# A minibinder against a Caldithrix RNA phosphodiesterase

The target was RNA 2',3'-cyclic phosphodiesterase from Caldithrix sp.

Target sequence: MVIRTFIAIEIPAAVQNRIAELQDTLGEEGQRISWIKPRNIHLTLKFLGDTPEKQIEAIGSALERTLARSGQFEFAVRGLGAFPNLRRARVLWVGVEKSGDEFARLAKNINDELIQFGFAEENRKFTPHLTLGRVKSQLSQTFITAFKGIEFVGGKVVAQEVTVMRSDLRPAGAVYTPLKRMALADS

Starting binder: KPVTEEDQEEFQRLLKKLKKIQKASDVDLERLDDVFMEAVPVVNDNGMSDPYLDELFDVYDKA

A model of the two together, with the target as the first chain:
Amino acid sequence: MVIRTFIAIEIPAAVQNRIAELQDTLGEEGQRISWIKPRNIHLTLKFLGDTPEKQIEAIGSALERTLARSGQFEFAVRGLGAFPNLRRARVLWVGVEKSGDEFARLAKNINDELIQFGFAEENRKFTPHLTLGRVKSQLSQTFITAFKGIEFVGGKVVAQEVTVMRSDLRPAGAVYTPLKRMALADS
Amino acid sequence: KPVTEEDQEEFQRLLKKLKKIQKASDVDLERLDDVFMEAVPVVNDNGMSDPYLDELFDVYDKA
């Protein structure tokens, strides 16, 4: 049996609540934007896709060993953006303020460790973000003006652990289940 | 910058990946977004023309 999995940093409830308030403020009454449920918002480090369920324990153990040597770090959740841009937006996101190269090193270490399980090497630069919503139709100029005017501050987060997440795709939206939480070093 | 054979191969790899995700019976929208966010800069950063970009949007928007 295979299950769909990804590797992520979970976001604290306080930050999720600030994002929920942001979504309410931006509100397009749900017609132009499919908002990500605040409790589902996370920082994805690597998509694994269809993963043999029997491999999850081995993947978790391998990551535990590697991540135990990766130091904890602080980051700030702040800023808003749209991909590719606001006029042709498809993904709205909340930014992550970097503190050096810790995210790049973490993402690289996870990627390198998982090659042994047959997961593809990731060659692109890792750019952390939090998906806020998916754009279903072209954004109005009124929305674009409001979106540009917001200086979002979600709060500071200490990255203390990385989670192997199960994703179940349902008609009402994805359901996420944490399978294993793996601690970073408290240097 | 001229479009290289390597740029064309990378584009086709990402386009094929995007199509596979979009055509699945249960579309993984988060992964679709991730592949799309990888593919668009390949087109833009390598100076590939608008038809390449339009092809990515055509696949993405079907989901």
């Amino acid at each position: 049996m295979v299950i769909r999995t990804f590797i992520a940093i979970e976001i604290p409830a306080a930050v999720q609540n600030r994002i929920a308030e942001l979504q309410d403020t931006l509100g397009e009454e749900g017609q132009r934007i499919s908002w990500i449920k605040p409790r589902n918002i996370h920082l994805t480090l690597k998509f694994l896709g269809d993963t043999p369920e029997k491999q999850i324990e081995a993947i978790g153990s391998a990551l535990e060993r590697t991540l135990a040597r990766s130091g904890q770090f602080e980051f700030a959740v702040r800023g808003l953006g749209a991909f590719p841009n606001l006029r042709r937006a498809r993904v709205l996101w909340v930014g992550v303020e970097k503190s050096g190269d810790e995210f790049a090193r973490l993402a690289k270490n996870i990627n390198d460790e998982l090659i042994q399980f047959g997961f593809a090497e990731e060659n692109r630069k890792f750019t952390p973000h939090l998906t806020l919503g998916r754009v279903k139709s072209q954004l109005s100029q009124t929305f674009i003006t409001a979106f540009k005017g917001i200086e979002f501050v979600g709060g500071k987060v200490v990255a203390q652990e990385v989670t192997v997440m199960r994703s179940d795709l349902r008609p009402a939206g994805a359901v996420y289940t944490p399978l294993k939480r793996m601690a970073l070093a408290d240097s | 910058k001229p479009v290289t054979e390597e740029d064309q191969e990378e584009f086709q790899r990402l386009l094929k990946k995007l199509k596979k995700i979009q055509k699945a019976s249960d579309v993984d929208l988060e992964r679709l977004d991730d592949v799309f966010m990888e593919a668009v800069p390949v087109v833009n950063d390598n100076g590939m023309s608008d038809p390449y970009l339009d092809e990515l949007f055509d696949v993405y928007d079907k989901a």

All structures and effects on binding were computed, not measured.

## Helix 2 and its leading loop

The first design combined p.Glu30Asp and p.Asp34His in the binder's helix 2. Glu30 had hydrogen-bonded to target His42, Thr44 and Tyr176, Asp34 had paired with target Arg124, and both had touched target Phe47. Predicted affinity rose above that of the starting binder. Asp30 kept His42 and Phe47, while His34 lay against target Thr44, Phe47 and His129. A ring may suit this partly aromatic patch better than a carboxylate, though neither mutation was tested alone. This design became the incumbent.

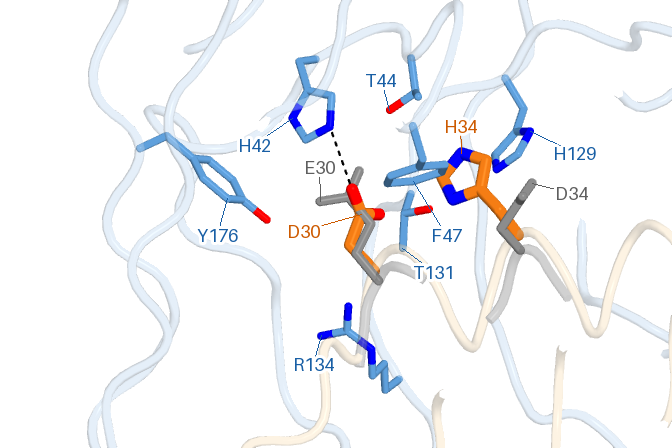
p.Glu30Asp and p.Asp34His near target His42, Thr44 and Phe47, with old side chains gray, new ones orange and target residues blue. The close-ups each come from a single predicted structure, whose polar contacts are dashed; only those that persist from model to model count as bonds in the text.

Next came p.Asp33Glu and p.Met37Ala. Asp33 had met target Val91 and Arg134, and Met37 target Phe83, Val91 and His129. The modelled grip was looser than before. Glu33 added a hydrogen bond to target Thr131, but Ala37 reached only Phe83, and binder Asp30 lost target His42. Packing may have been given up without adequate replacement.

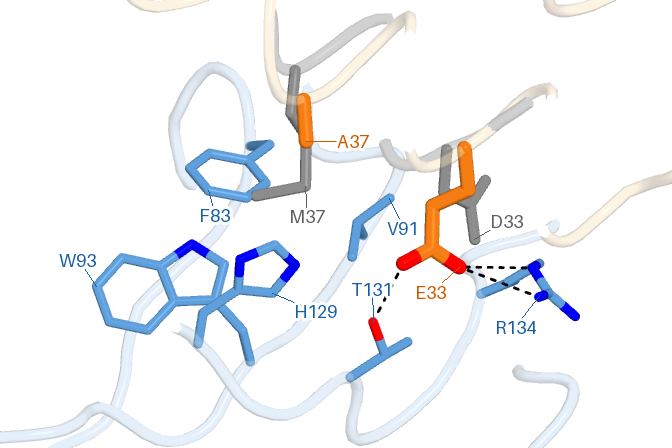
p.Asp33Glu and p.Met37Ala with target Phe83, Val91, Thr131 and Arg134.

The mutations p.Arg13Phe and p.Asp28Glu fell in helix 1, where Arg13 had grazed target Glu121, and in the loop, where Asp28 had rested on target Arg4 and Leu169. Introducing them lowered predicted binding. Phe13 found no stable partner and Glu28 lost Leu169. Removing a positive charge near an acidic target loop may also have been costly.

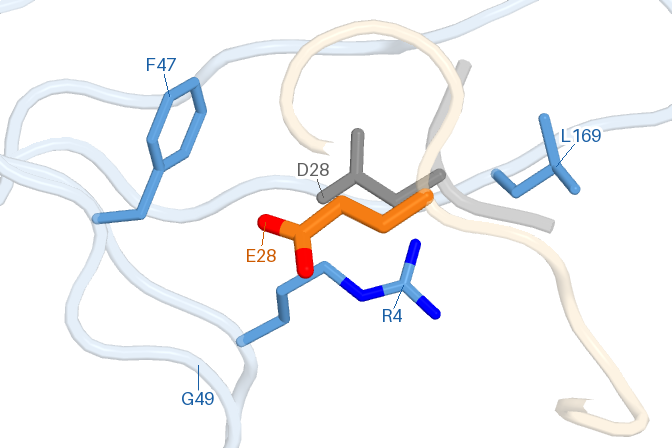
p.Asp28Glu with target Arg4 and Leu169.

The pair p.Leu29Tyr and p.Met37Gln replaced a leucine lying against target Arg134 and the methionine beside target Phe83. Computed affinity was lost as a result. Tyr29 stayed on Arg134, and Gln37 hydrogen-bonded to target His129 but left Val91. Binder Asp30 and His34 also shed contacts, suggesting a disturbed fit along the helix.

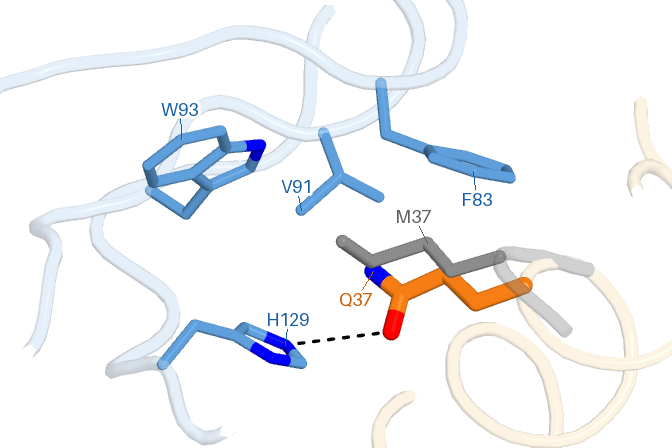
p.Met37Gln with target Phe83, Val91 and His129.

Consider p.Asp30Glu with p.Asp33Glu, which lengthened the acids facing target His42 and Arg134, respectively. Predicted binding hardly changed. Glu30 regained target Thr44 and Tyr176, and Glu33 hydrogen-bonded to target His129 and Thr131. The extra bonds may only have repaid the cost of ordering and desolvating longer side chains. The incumbent stayed.

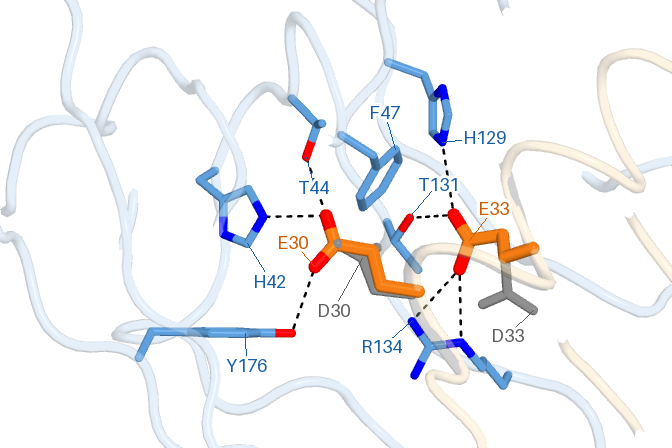
p.Asp30Glu and p.Asp33Glu with target His42, Thr44, Thr131 and Tyr176.

Next evaluated were p.Asp28Pro, at the loop contact with target Arg4 and Leu169, and p.Arg31Phe, where arginine had leaned on target Phe47. The result was a looser predicted binder than the incumbent. Phe31 spread over target Arg4, Phe47 and Gly49, but Pro28 lost Leu169, and binder Asp30 and His34 again gave up contacts. A stiffer loop or a bulky ring may have unsettled these neighbours.

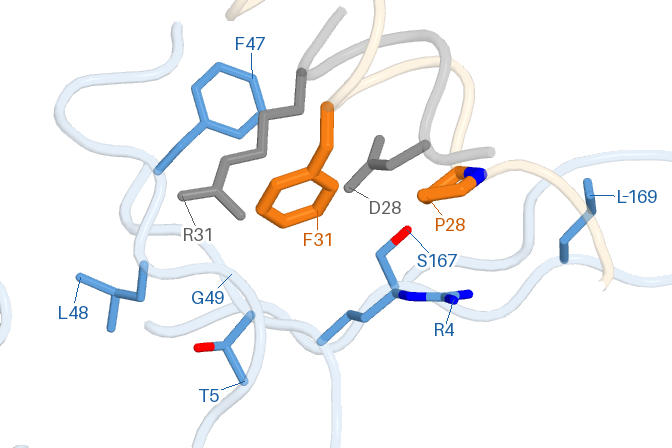
p.Asp28Pro and p.Arg31Phe with target Arg4, Phe47, Gly49 and Leu169.

## Helices 2 and 3 beside target Phe83 and Arg90

In the following design, p.Arg31Asp reversed the charge beside target Phe47, and p.Tyr60Leu removed a helix 3 ring from target Arg90. Affinity probably sank far below the incumbent's. The binder could not be placed reliably, so no new contacts could be read. Both mutations removed flat groups suited to stacking, a possible but unconfirmed cause.

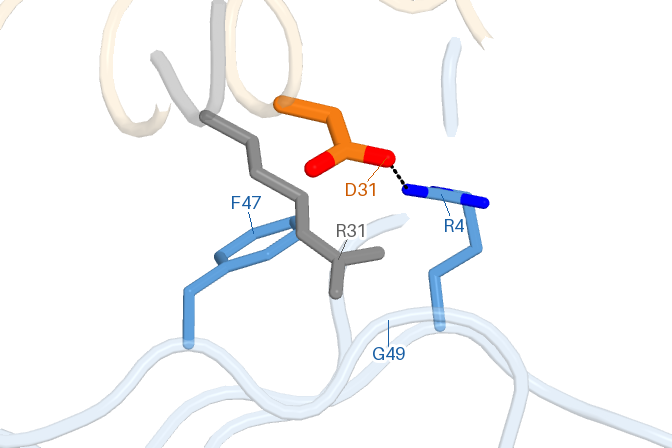
p.Arg31Asp with target Arg4, Phe47 and Gly49.

The mutations p.Phe36Ala and p.Phe57Glu replaced rings that had touched target Phe83 and Arg90, and target Pro84, Arg88 and Arg90, respectively. The predicted grip was much looser. Glu57 formed salt bridges with both arginines, but Ala36 kept only Phe83 and the binder shifted position. Charge pairing apparently could not replace the lost nonpolar surface.

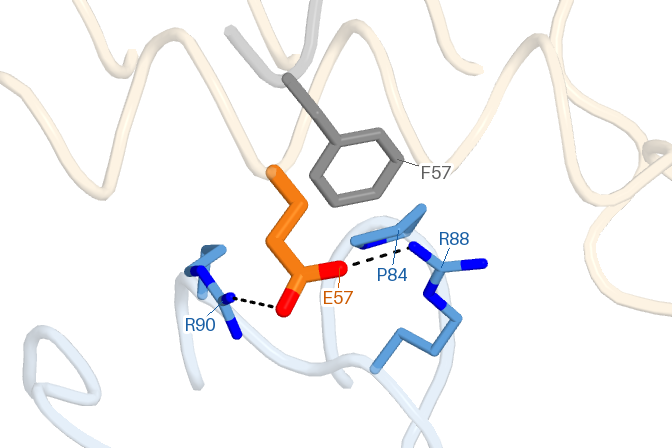
p.Phe57Glu with target Pro84, Arg88 and Arg90.

Position 57 changed again in p.Phe57Ile, alongside p.Pro41Leu, where a helix 2 proline had touched target Phe83. Introducing the pair raised predicted binding. Leu41 met target Phe83 and Lys125, Ile57 kept Pro84 and Arg88, and binder Phe36, Val40 and Leu53 all gained contact with Pro84. Relieving a proline and trimming a ring may have let the helices settle closer. Both mutations were carried forward.

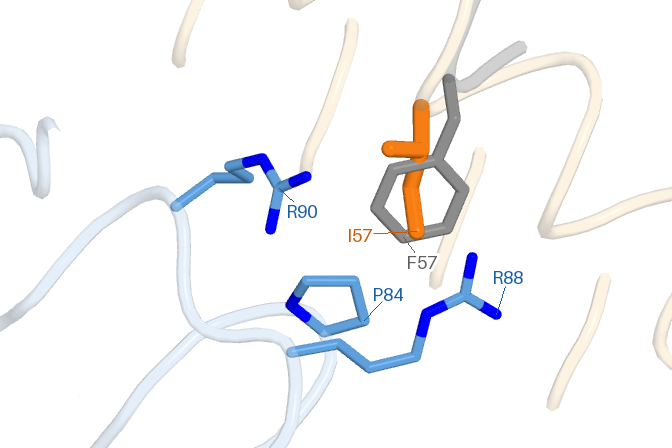
p.Phe57Ile with target Pro84, Arg88 and Arg90.

On that background, p.Met37Ala accompanied p.Tyr60Trp. Met37 had touched target Phe83, Val91, Trp93 and His129, and Tyr60 target Arg90. Computed affinity was gained as a result. Ala37 again reached only Phe83, but Trp60 spanned target Arg90, Val91 and Arg134, and binder Phe36 also met Val91. The larger ring plausibly supplied packing that the earlier Ala37 design had lacked, although the two mutations were not separated. This became the incumbent.

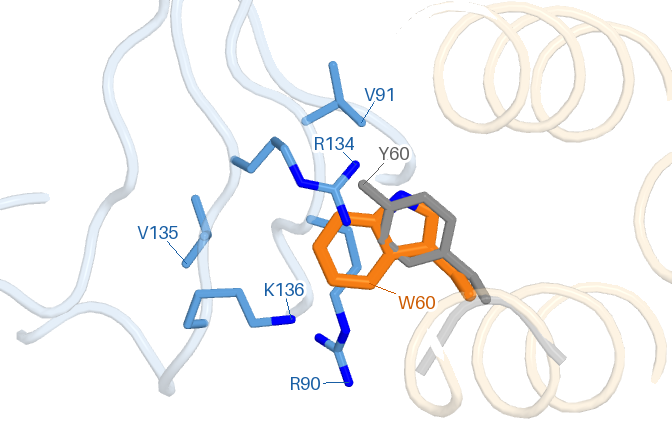
p.Tyr60Trp with target Arg90, Val91 and Arg134.

## The early turns of helix 2

Take p.Leu29Asp and p.Asp30Leu, which swapped the leucine on target Arg134 with the aspartate bonded to target His42. The exchange hurt predicted binding. Asp29 formed a salt bridge with Arg134, while Leu30 touched target His42, Phe47 and Tyr176 without hydrogen bonding. Covering polar groups without satisfying them may have outweighed the new charge pair.

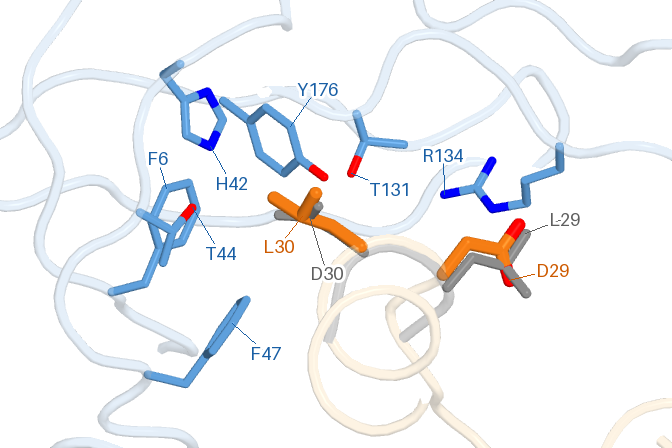
p.Leu29Asp and p.Asp30Leu with target His42, Phe47, Arg134 and Tyr176.

Then p.Arg31Val and p.His34Ile were evaluated. Both old residues had touched target Phe47, with Arg31 also paired to target Glu121 and His34 resting on target Thr44. The modelled binder was far looser than the incumbent. Val31 lost the salt bridge, and both Ile34 and binder Asp30 left Phe47. These β-branched residues probably fitted poorly and may have weakened the helix.

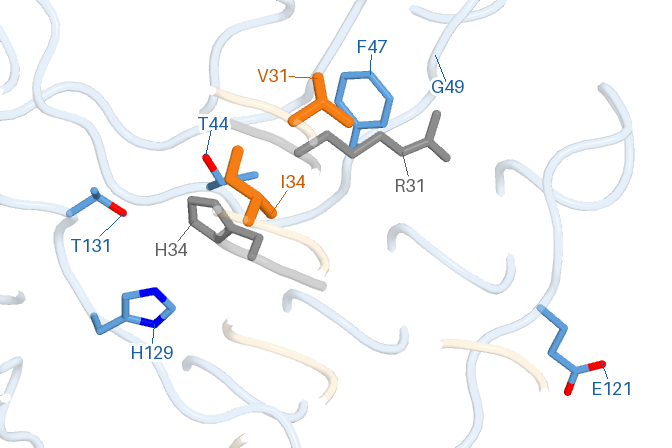
p.Arg31Val and p.His34Ile with target Thr44, Phe47 and Glu121.

## The rim around target Lys125 and Thr127

The next design joined p.Val27Leu, at a faint loop contact with target Leu169, to p.Asp45Phe, where a helix 2 aspartate had paired with target Lys125. Affinity probably fell far below the incumbent's. Leu27 remained peripheral, and Phe45 merely lay against the lysine. Binder Asn44 lost its hydrogen bond to the target's Pro84 backbone, and Trp60 left target Arg134. Bulk at the rim may have disturbed the fit, but the contacts only partly explained so large a drop.

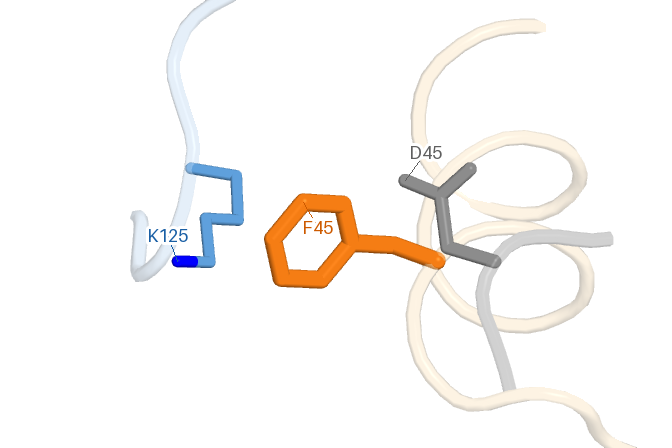
p.Asp45Phe with target Lys125.

The pair p.Leu41Arg and p.Asp45Asn altered the leucine against target Phe83 and Thr127 and the same acidic partner of Lys125. The predicted grip was neither tighter nor looser. Arg41 kept both contacts and hydrogen-bonded to target His129 and the Thr127 backbone, while Asn45 had no lasting partner. Gain and loss may have cancelled, or the salt bridge mattered little. The incumbent was retained.

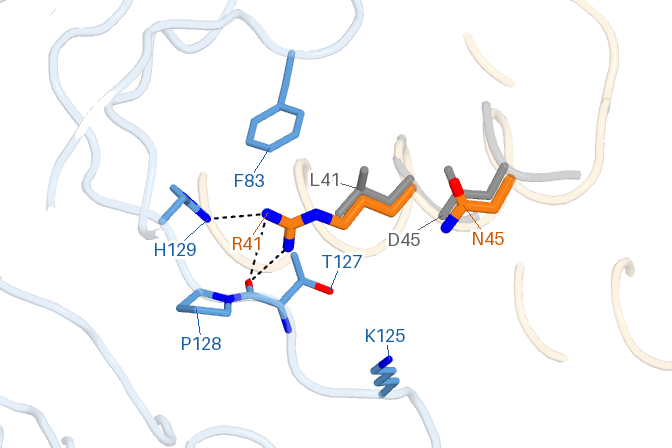
p.Leu41Arg and p.Asp45Asn with target Phe83, Lys125, Thr127 and His129.

With p.Arg13Gln and p.Leu41Phe, Leu41 changed again, along with an arginine that had hydrogen-bonded to the backbone of target Glu122. Introducing them reduced predicted binding. Phe41 reached the same partners as leucine, Gln13 made no persistent contact, and binder Asn44 lost target Pro84. Either the missing arginine or crowding by the ring could have been responsible.

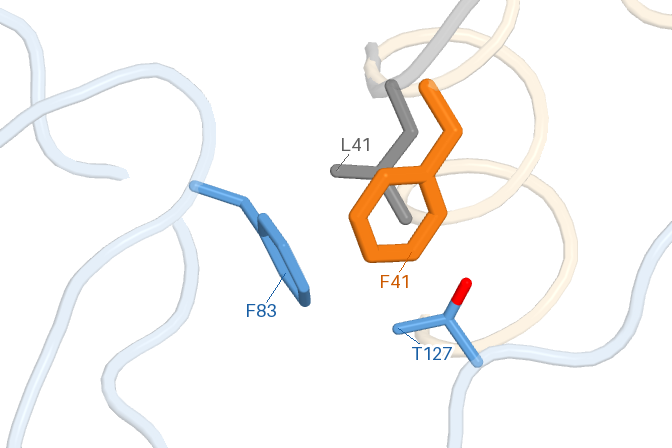
p.Leu41Phe with target Phe83 and Thr127.

## The interface as a whole

The best design carried p.Glu30Asp, p.Asp34His, p.Met37Ala, p.Pro41Leu, p.Phe57Ile and p.Tyr60Trp. It was predicted to bind far better than the start, with a confidently modelled interface.

Final binder: KPVTEEDQEEFQRLLKKLKKIQKASDVDLDRLDHVFAEAVLVVNDNGMSDPYLDELIDVWDKA

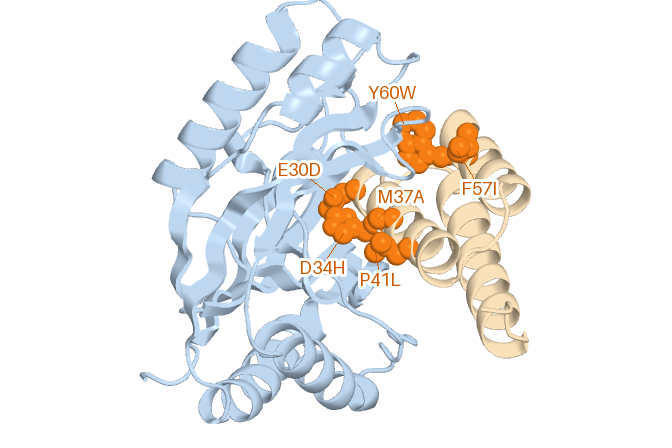
The final complex, with the target pale blue, the binder pale orange and side chains that differ from the start as orange spheres.

The predictions favored a nonpolar core against target Phe83, Pro84, Val91 and the neighbouring arginines, built from binder Phe36, Val40, Leu41, Ile57 and a large aromatic at 60. Alanine sufficed at 37 alongside Trp60, and arginine was tolerated at 41 alongside Asn45. Around target His42, Thr44 and Phe47, they favored an acid at binder position 30, arginine at 31 and histidine at 34. Complementary charges completed the interface: binder Asp28, Asp33, Asp54 and Asp61 faced target arginines, while binder Arg13 and Lys17 faced target Glu122 and Glu121.

Because mutations came in pairs, individual preferences remained inferences. The predictions disfavored designs that stripped both rings from 36 and 57, put β-branched residues at 31 and 34, or replaced Arg13, Asp28, Leu29 or Arg31. They also disfavored those with leucine at 30 or 60, or phenylalanine at 41 or 45. Added hydrogen bonds and salt bridges were no guarantee of better predicted binding.